Designing a nanobody against a DUF5405 protein

The target is a small DUF5405 domain-containing protein from Bacillales, and the sequence shown may be one domain of it. The site spans its N-terminal strands and a largely acidic helical surface with exposed hydrophobic side chains.

Target sequence: MKVLIEDNLYLESDEKQFVIKKYSGKVDRDGKEQFQPKGYFSSIEGALNHLVKMKIKESTASTLSELVRDIQEIKAWISREIGV

Starting nanobody: QVQLVESGGGVVQPGRSLRLSCAASGSTFSISRSGWYRQAPGKQRELVASIPSYLSRGNYADSVKGRFTISRDNSKNTMYLQMNSLKPEDTAVYYCYARVRLSGNIFDATTYKYWGQGTQVTVSS

Co-folded model of the target and the binder:
Amino acid sequence: MKVLIEDNLYLESDEKQFVIKKYSGKVDRDGKEQFQPKGYFSSIEGALNHLVKMKIKESTASTLSELVRDIQEIKAWISREIGV
Amino acid sequence: QVQLVESGGGVVQPGRSLRLSCAASGSTFSISRSGWYRQAPGKQRELVASIPSYLSRGNYADSVKGRFTISRDNSKNTMYLQMNSLKPEDTAVYYCYARVRLSGNIFDATTYKYWGQGTQVTVSS
Repeated sequence: MKVLIEDNLYLESDEKQFVIKKYSGKVDRDGKEQFQPKGYFSSIEGALNHLVKMKIKESTASTLSELVRDIQEIKAWISREIGV
Repeated sequence: QVQLVESGGGVVQPGRSLRLSCAASGSTFSISRSGWYRQAPGKQRELVASIPSYLSRGNYADSVKGRFTISRDNSKNTMYLQMNSLKPEDTAVYYCYARVRLSGNIFDATTYKYWGQGTQVTVSS
């Protein structure tokens, strides 16, 4: 599974785990795409919760009501894009 | 590939309002962030407001906070800058921008910035 979240951020999975990866846009000498792992998870719920936390940390909200609204919008966006 | 077209600039008196529009068109693309920059004569281009694709709330430069509001209409691929309580210091060319991902290779993590040609806003007594 490989799902675009936004820009260069992907949710990927193999037989064992889910990984949030941020690709740099560069390749190494072997032609492999370079990425920074942002977390490893045993479940999709764990990965999605972490993604929500990542986007909340990027929020510029300055009041509690702005923050609550941003959190609600982030959760709704992730549900639409990933199909959870 | 993507073209941004600004409109809504003009000459207004201090304390009045203007609404800028930025329409995006082109081949298949997705916008991850968009916003407005401005450049006054003899000054560097400065960020005015930006908005990520997944939020309805924008982020603003301190100089415009509380007076300007960025918004977006995804059905029209258009974003807006509502500029209230305009001051002479707001006089500048206003440029919309968008950071986009072009469709295609899923291994290409690159995004591109596109700029409009600019619209003049002049605030004078």

Residues are numbered sequentially along each chain, with no antibody numbering scheme. All structures and changes in binding described here are computed, not measured.

At the start, the binder's CDR2 loop (Tyr54 to Asn59) lies against the target's helical surface. Ser32 in CDR1 and several CDR3 residues meet the target around Leu4, Asp7, Asn8 and Tyr10. Each design is made from, and compared with, the best one so far, called the template. Mutations are always in the binder.

1. Could Ser32Asp, Ile106Arg and Thr111Glu weaken the interaction with the target? Result: Unlikely; they are predicted to strengthen it, and this design becomes the template. The pose shifts. Thr111 rested on target Asp7, whereas the longer Glu111 lies against target Leu4 and Glu6 and hydrogen-bonds to the backbone of Asp7 and Asn8, despite Asp7's like charge. Position 32 loses its hydrogen bond to target Asp7, and position 106 its backbone bond to target Tyr10. Binder Arg101 also loses hydrogen bonds, but binder Tyr54 gains one to target Glu6 and binder Arg99 forms a salt bridge with target Asp7. No single mutation can take the credit.

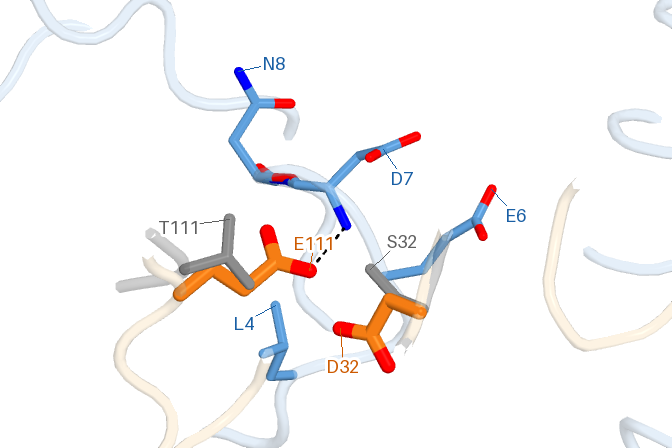
Thr111Glu and Ser32Asp near target Leu4, Glu6, Asp7 and Asn8, with old side chains gray, new ones orange and target residues blue. The close-ups each come from a single predicted structure, whose polar contacts are dashed; a bond that most other predictions lack is treated as absent in the text.

2. Will the target be bound less tightly after Tyr54Lys? Result: Yes, far less tightly by prediction, and the template stays. Tyr54 in CDR2 lies against target Ile74 and Trp77 and hydrogen-bonds to Glu6, while the variant has no reliable pose. Lysine probably suits this spot poorly because it brings a charge to a hydrophobic patch, near the target's own Lys55.

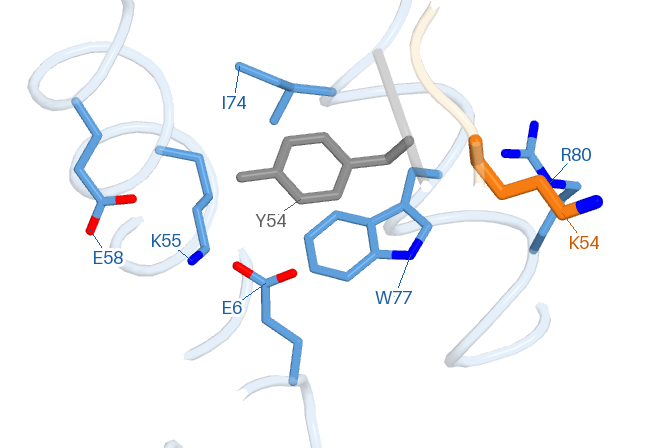
Tyr54Lys overlaid on the template's pose, near target Glu6, Lys55, Ile74 and Trp77.

3. Do Asp32Thr and Ser56Arg improve binding, or are they a liability? Result: They are a large predicted liability and are dropped. Asp32 only grazes the target, but Ser56 in CDR2 hydrogen-bonds to target Glu73 through both side chain and backbone. The variant cannot be placed with confidence. Arginine complements glutamate in charge but may be too long here, although the mutations are not tested apart.

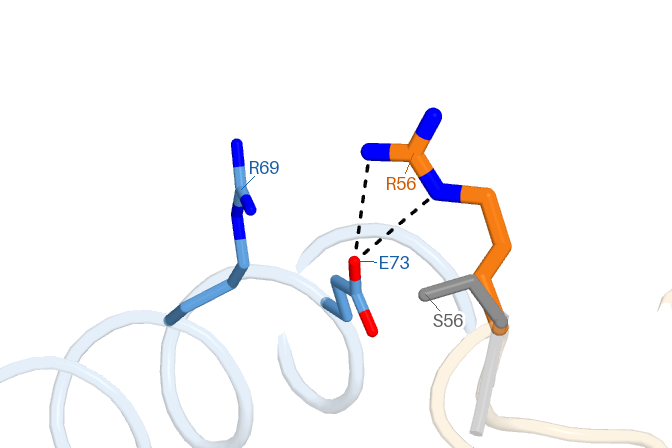
Ser56Arg beside target Arg69 and Glu73.

4. Could Tyr54Lys with Arg101Gln weaken the interaction? Result: Yes, the pair likely weakens it greatly, so the template is unchanged. Along with the tyrosine ring goes the CDR3 arginine that rests on target Leu4, and no dependable pose emerges. Tyr54Lys is already very damaging alone, so this says little about Gln101.

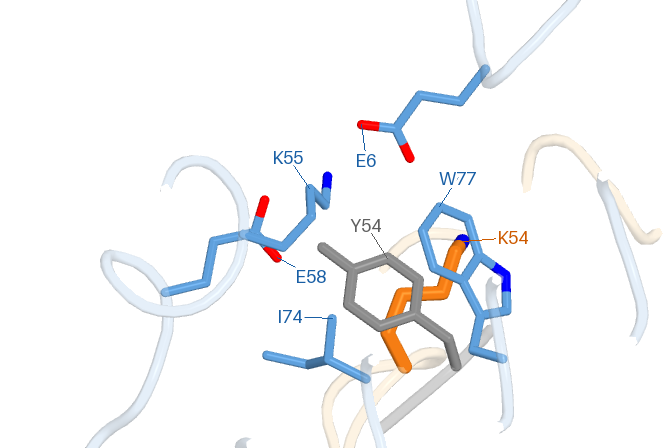
Tyr54Lys among target Glu6, Lys55, Glu58, Ile74 and Trp77.

5. Will the target be bound less tightly after Phe107Val? Result: No, it is predicted to be bound more tightly, and this is the new template. Phe107 in CDR3 has no lasting contact, and Val107 only brushes target Lys2 and Val3. The gain appears next door, where binder Arg106 now pairs backbone to backbone with target Leu4 and hydrogen-bonds to the backbone of Ile5. Small, beta-branched valine may help the loop lie along the target's strand. That apparently outweighs binder Arg57 losing its bond to target Ser59 and binder Arg33 approaching target Lys55.

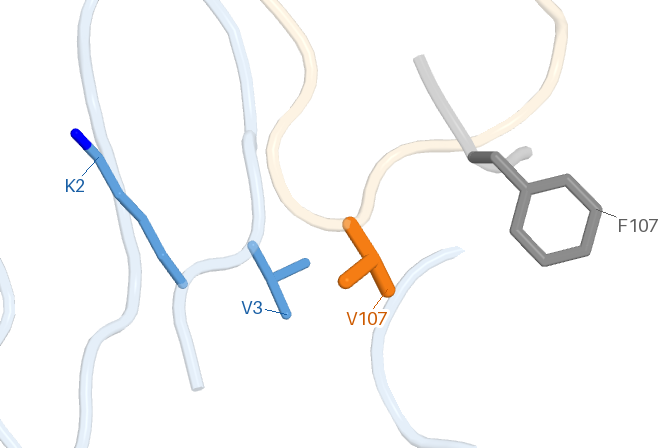
Phe107Val beside target Lys2 and Val3, with the old binder overlaid on the new pose.

6. Do Tyr54Arg, Arg57Ile and Glu111Asn improve binding, or are they a liability? Result: They are a severe liability in the model and are not kept. Arg57 in CDR2 forms salt bridges with target Glu66 and Asp70, which isoleucine cannot do. The design also removes the ring at 54 and shortens the side chain that reaches the backbone of target Asp7 and Asn8. With no trustworthy pose, the blame cannot be divided.

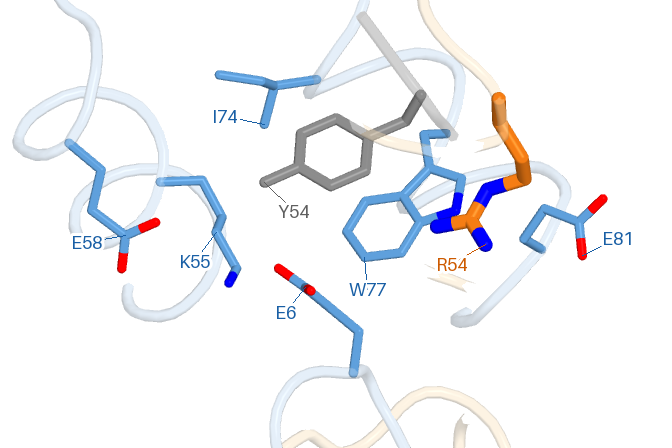
Tyr54Arg overlaid on the template's pose, near target Glu6, Lys55, Ile74 and Trp77.

7. Could Leu55Asn and Ser56Trp weaken the interaction? Result: Yes, a large weakening is predicted, and the template stands. Binder Leu55 leans on target Asp70, and Ser56 now hydrogen-bonds to both target Arg69 and Glu73. The variant finds no convincing pose. A bulky indole could crowd the space that serine's hydroxyl fits, though the polar replacement at 55 may also contribute.

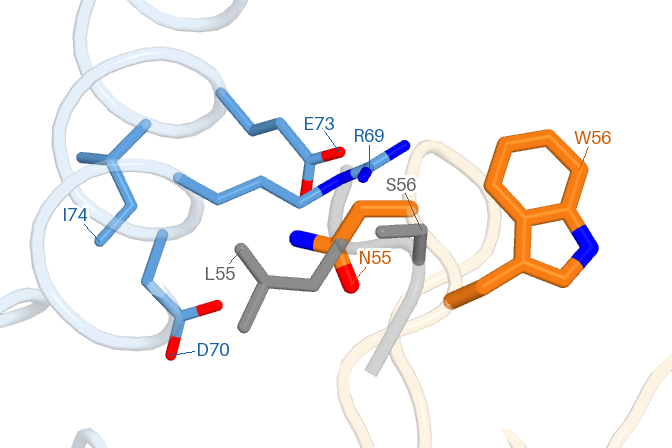
Ser56Trp and Leu55Asn overlaid on the template's pose, near target Arg69, Asp70, Glu73 and Ile74.

8. Will the target be bound less tightly after Tyr54Gly? Result: Yes, less tightly in the prediction, so it is set aside. The ring's packing gives way to glancing contact with target Glu73, Ile74 and Trp77. The pose shifts: binder Pro52 and Ser53 pick up target Glu58 and Glu6, while binder Ser56, Asn59 and Arg101 lose contact with target Arg69, Thr60 and Leu4, respectively. The setback is smaller than with lysine, suggesting that an empty space costs less here than a misplaced charge.

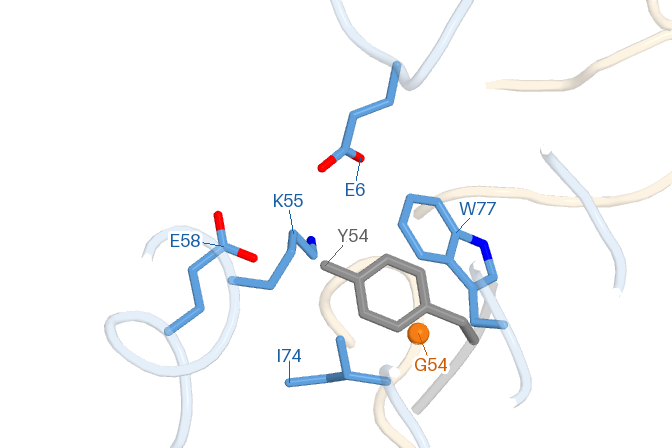
Tyr54Gly near target Glu6, Lys55, Glu58, Ile74 and Trp77.

9. Do Asp32Arg, Leu55Pro and Arg106Phe improve binding, or are they a liability? Result: They are a major computed liability and are discarded. Besides its backbone pairing, binder Arg106 forms a salt bridge with target Glu81, which phenylalanine cannot supply. Proline may distort CDR2 over target Asp70, and the charge at 32 is reversed near target Glu6. Any of these could explain why no reliable pose is found.

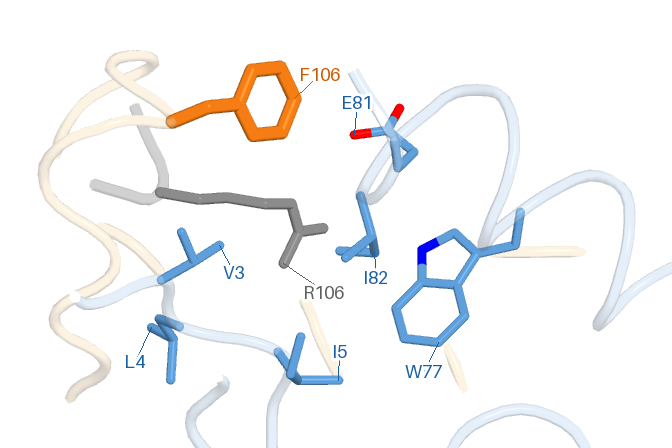
Arg106Phe overlaid on the template's pose, near target Leu4, Ile5, Glu81 and Ile82.

10. Could Leu102Tyr and Lys113Asn weaken the interaction? Result: Unlikely; they are expected to strengthen it, and the design becomes the template. Neither CDR3 position holds a steady target contact before or after. Elsewhere, binder Arg106 settles against target Leu4, and binder Tyr54 stops packing on target Glu6. Like-charge approaches disappear between binder Arg33 and target Lys55, and between binder Glu111 and target Glu6. The benefit is presumably indirect, and the contacts do not show which mutation provides it.

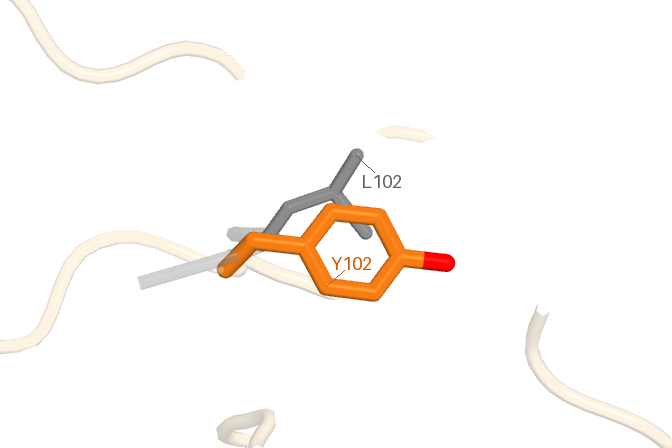
Leu102Tyr, with no target residue close enough to be drawn.

11. Will the target be bound less tightly after Tyr54Lys, Ser56Tyr and Arg57Lys? Result: Yes, much less tightly according to the model, and the template remains. The mutations disturb CDR2's contacts from target Trp77 through Glu73 to Asp70, leaving no credible pose. Lys57 keeps arginine's charge without its broad hydrogen-bonding group, but it cannot be judged alongside Tyr54Lys, which is harmful by itself.

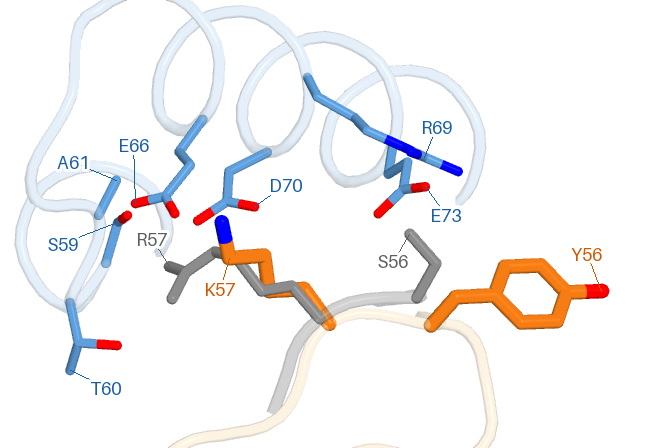
Arg57Lys and Ser56Tyr overlaid on the template's pose, near target Thr60, Glu66, Arg69, Asp70 and Glu73.

12. Do Arg57Ala and Asp108Tyr improve binding, or are they a liability? Result: They are predicted to be a serious liability and are not carried forward. Arg57 hydrogen-bonds to target Thr60, lies on Ala61 and Glu66 and forms a salt bridge with Asp70; alanine merely skims Thr60. In CDR3, Tyr108 loses the backbone pairing that Asp108 has with target Lys2. The pose shifts and binder Ser56 releases target Arg69 and Glu73. A new salt bridge from binder Arg33 to target Glu58 evidently does not compensate.

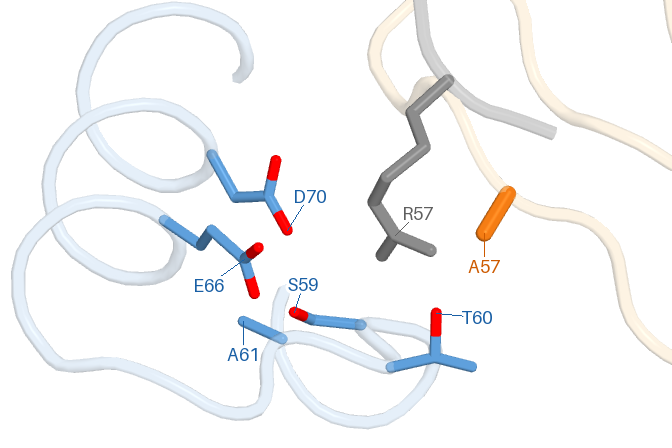
Arg57Ala near target Ser59, Thr60, Ala61, Glu66 and Asp70.

13. Could Tyr54Trp and Arg57Gln weaken the interaction? Result: Yes, they likely weaken it sharply, and the template is retained. Tryptophan stays aromatic but is larger and lacks the hydroxyl suited to target Glu6. Glutamine can hydrogen-bond but cannot form a salt bridge with target Asp70. The pose is too uncertain to show which change matters more.

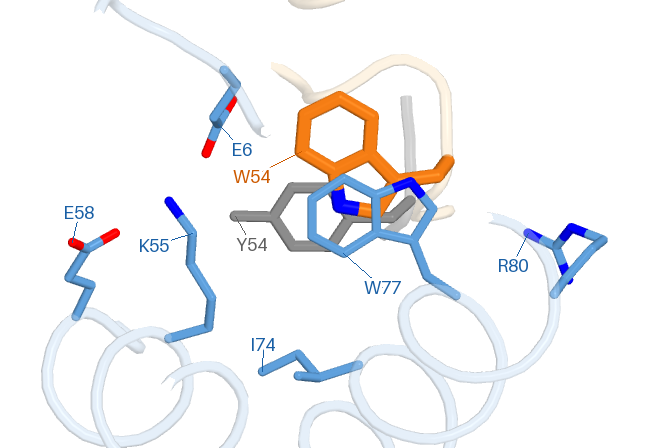
Tyr54Trp overlaid on the template's pose, near target Glu6, Lys55, Ile74 and Trp77.

14. Will the target be bound less tightly after Ala109Asn? Result: Yes, far less tightly as modelled, so alanine stays. Ala109 in CDR3 sits against target Leu4, and its backbone hydrogen-bonds to Tyr10. Asn109 loses this and only grazes target Asn8 and Tyr23, while binder Arg106 loses its hold on target Leu4 and Ile5. The larger, polar side chain seems to lift the loop off the strand.

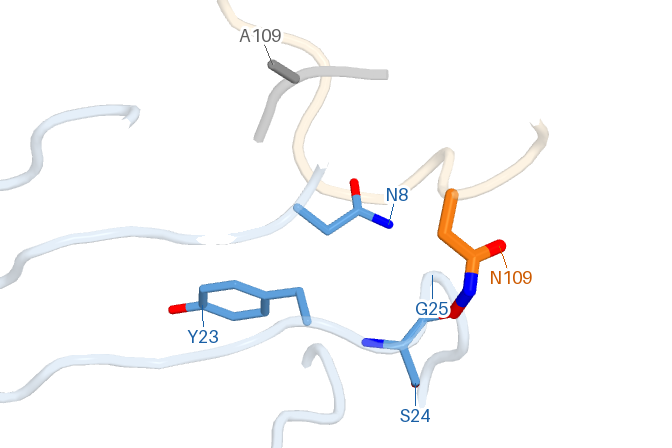
Ala109Asn near target Asn8, Tyr23, Ser24 and Gly25, with the old binder overlaid on the new pose.

15. Do Tyr54Leu, Leu55Phe and Arg57Gly improve binding, or are they a liability? Result: They are a large liability in the prediction and are dropped. Leucine is hydrophobic enough for target Ile74 and Trp77 but offers Glu6 no hydrogen bond. Phenylalanine adds bulk over target Asp70, and glycine removes the salt bridge to it. No dependable pose results, and the effects cannot be separated.

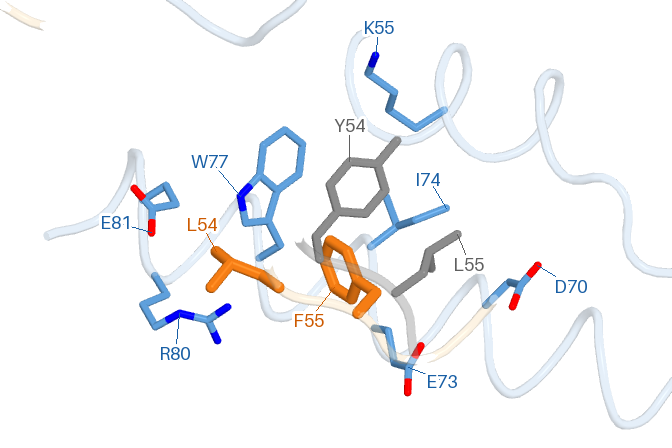
Tyr54Leu and Leu55Phe overlaid on the template's pose, near target Asp70, Glu73, Ile74 and Trp77.

16. Could Gly104Ala weaken the interaction? Result: Yes, it is predicted to weaken it greatly, and the template is kept. Gly104 in CDR3 has no persistent target contact, so contacts do not explain why the variant lacks a reliable pose. Glycine can adopt backbone angles that alanine disfavors, and the loop may need such a turn.

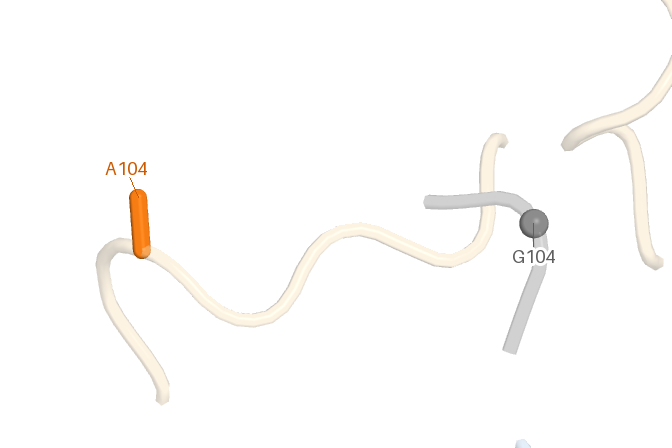
Gly104Ala overlaid on the template's pose, with no target residue close enough to be drawn.

17. Will the target be bound less tightly after Asp32Asn, Ser56Leu and Val107Leu? Result: Yes, a steep drop is predicted, and none is kept. Binder Asp32 and Val107 touch the target only lightly, whereas leucine at 56 removes a hydroxyl from between target Arg69 and Glu73. That is a plausible cause of the uncertain pose, but design 5 shows that position 107 can matter too.

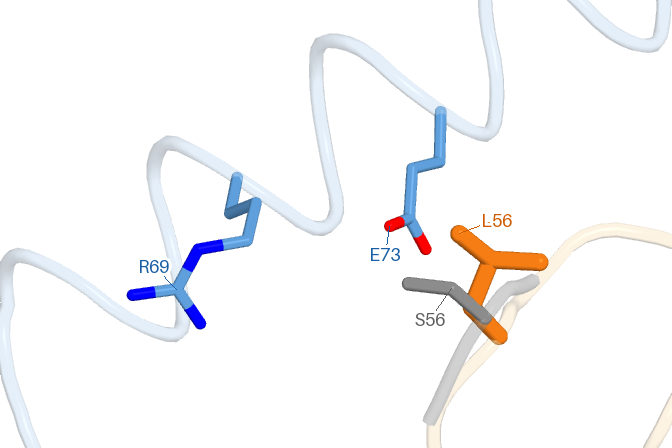
Ser56Leu beside target Arg69 and Glu73.

18. Do Leu55Lys, Ser56Asp and Arg106Lys improve binding, or are they a liability? Result: They are a heavy predicted liability, and the template holds. Lysines at binder positions 55 and 106 could in principle pair with target Asp70 and Glu81, yet no convincing pose appears. Aspartate at 56 would face the like charge of target Glu73, though its effect is not isolated.

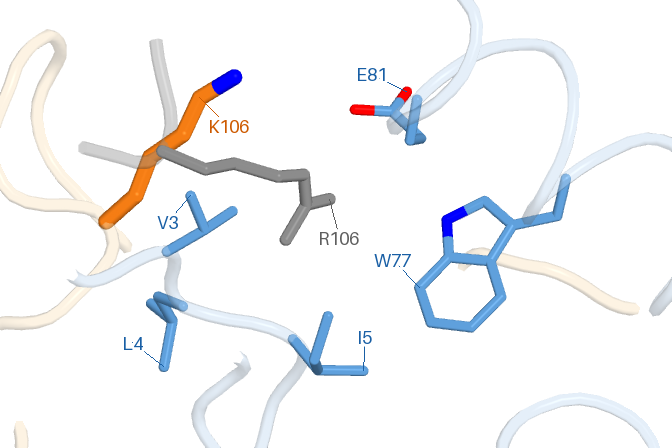
Arg106Lys overlaid on the template's pose, near target Leu4, Ile5, Trp77 and Glu81.

The best overall is design 10, carrying Ser32Asp, Leu102Tyr, Ile106Arg, Phe107Val, Thr111Glu and Lys113Asn. It is predicted to bind far better than the starting nanobody, with moderate confidence in the modelled interface.

Final nanobody: QVQLVESGGGVVQPGRSLRLSCAASGSTFSIDRSGWYRQAPGKQRELVASIPSYLSRGNYADSVKGRFTISRDNSKNTMYLQMNSLKPEDTAVYYCYARVRYSGNRVDATEYNYWGQGTQVTVSS

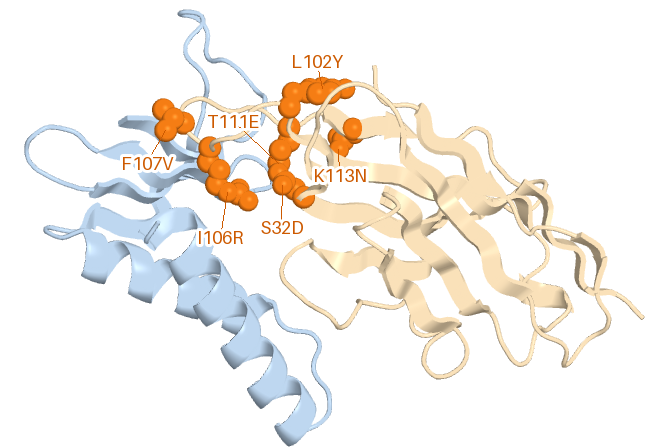
The whole final complex, with the target pale blue, the binder pale orange and side chains that differ from the start as orange spheres.

On the target's helical surface, the predictions favor keeping CDR2 as it is. Binder position 54 suits tyrosine, with a ring for target Ile74 and Trp77 and a hydroxyl for Glu6. Leu55 covers target Asp70, small polar Ser56 meets target Arg69 and Glu73, and long, positive Arg57 reaches target Thr60 and Asp70. The evidence is firmest at 54, since the others change only in combination.

Along the target's first strand, the predictions favor a CDR3 that lies close enough for backbone pairing, through binder positions 106 and 108, with valine rather than phenylalanine at 107, alanine at 109 and glycine at 104. Binder Arg101 and Glu111 help cover target Leu4, while binder Arg33, Arg99 and Arg106 pair with target Glu6, Asp7 and Glu81. The changes to avoid are lysine or glycine at 54, larger side chains at 104 or 109 and, less certainly, bulk or charge at 56 and loss of arginine at 57.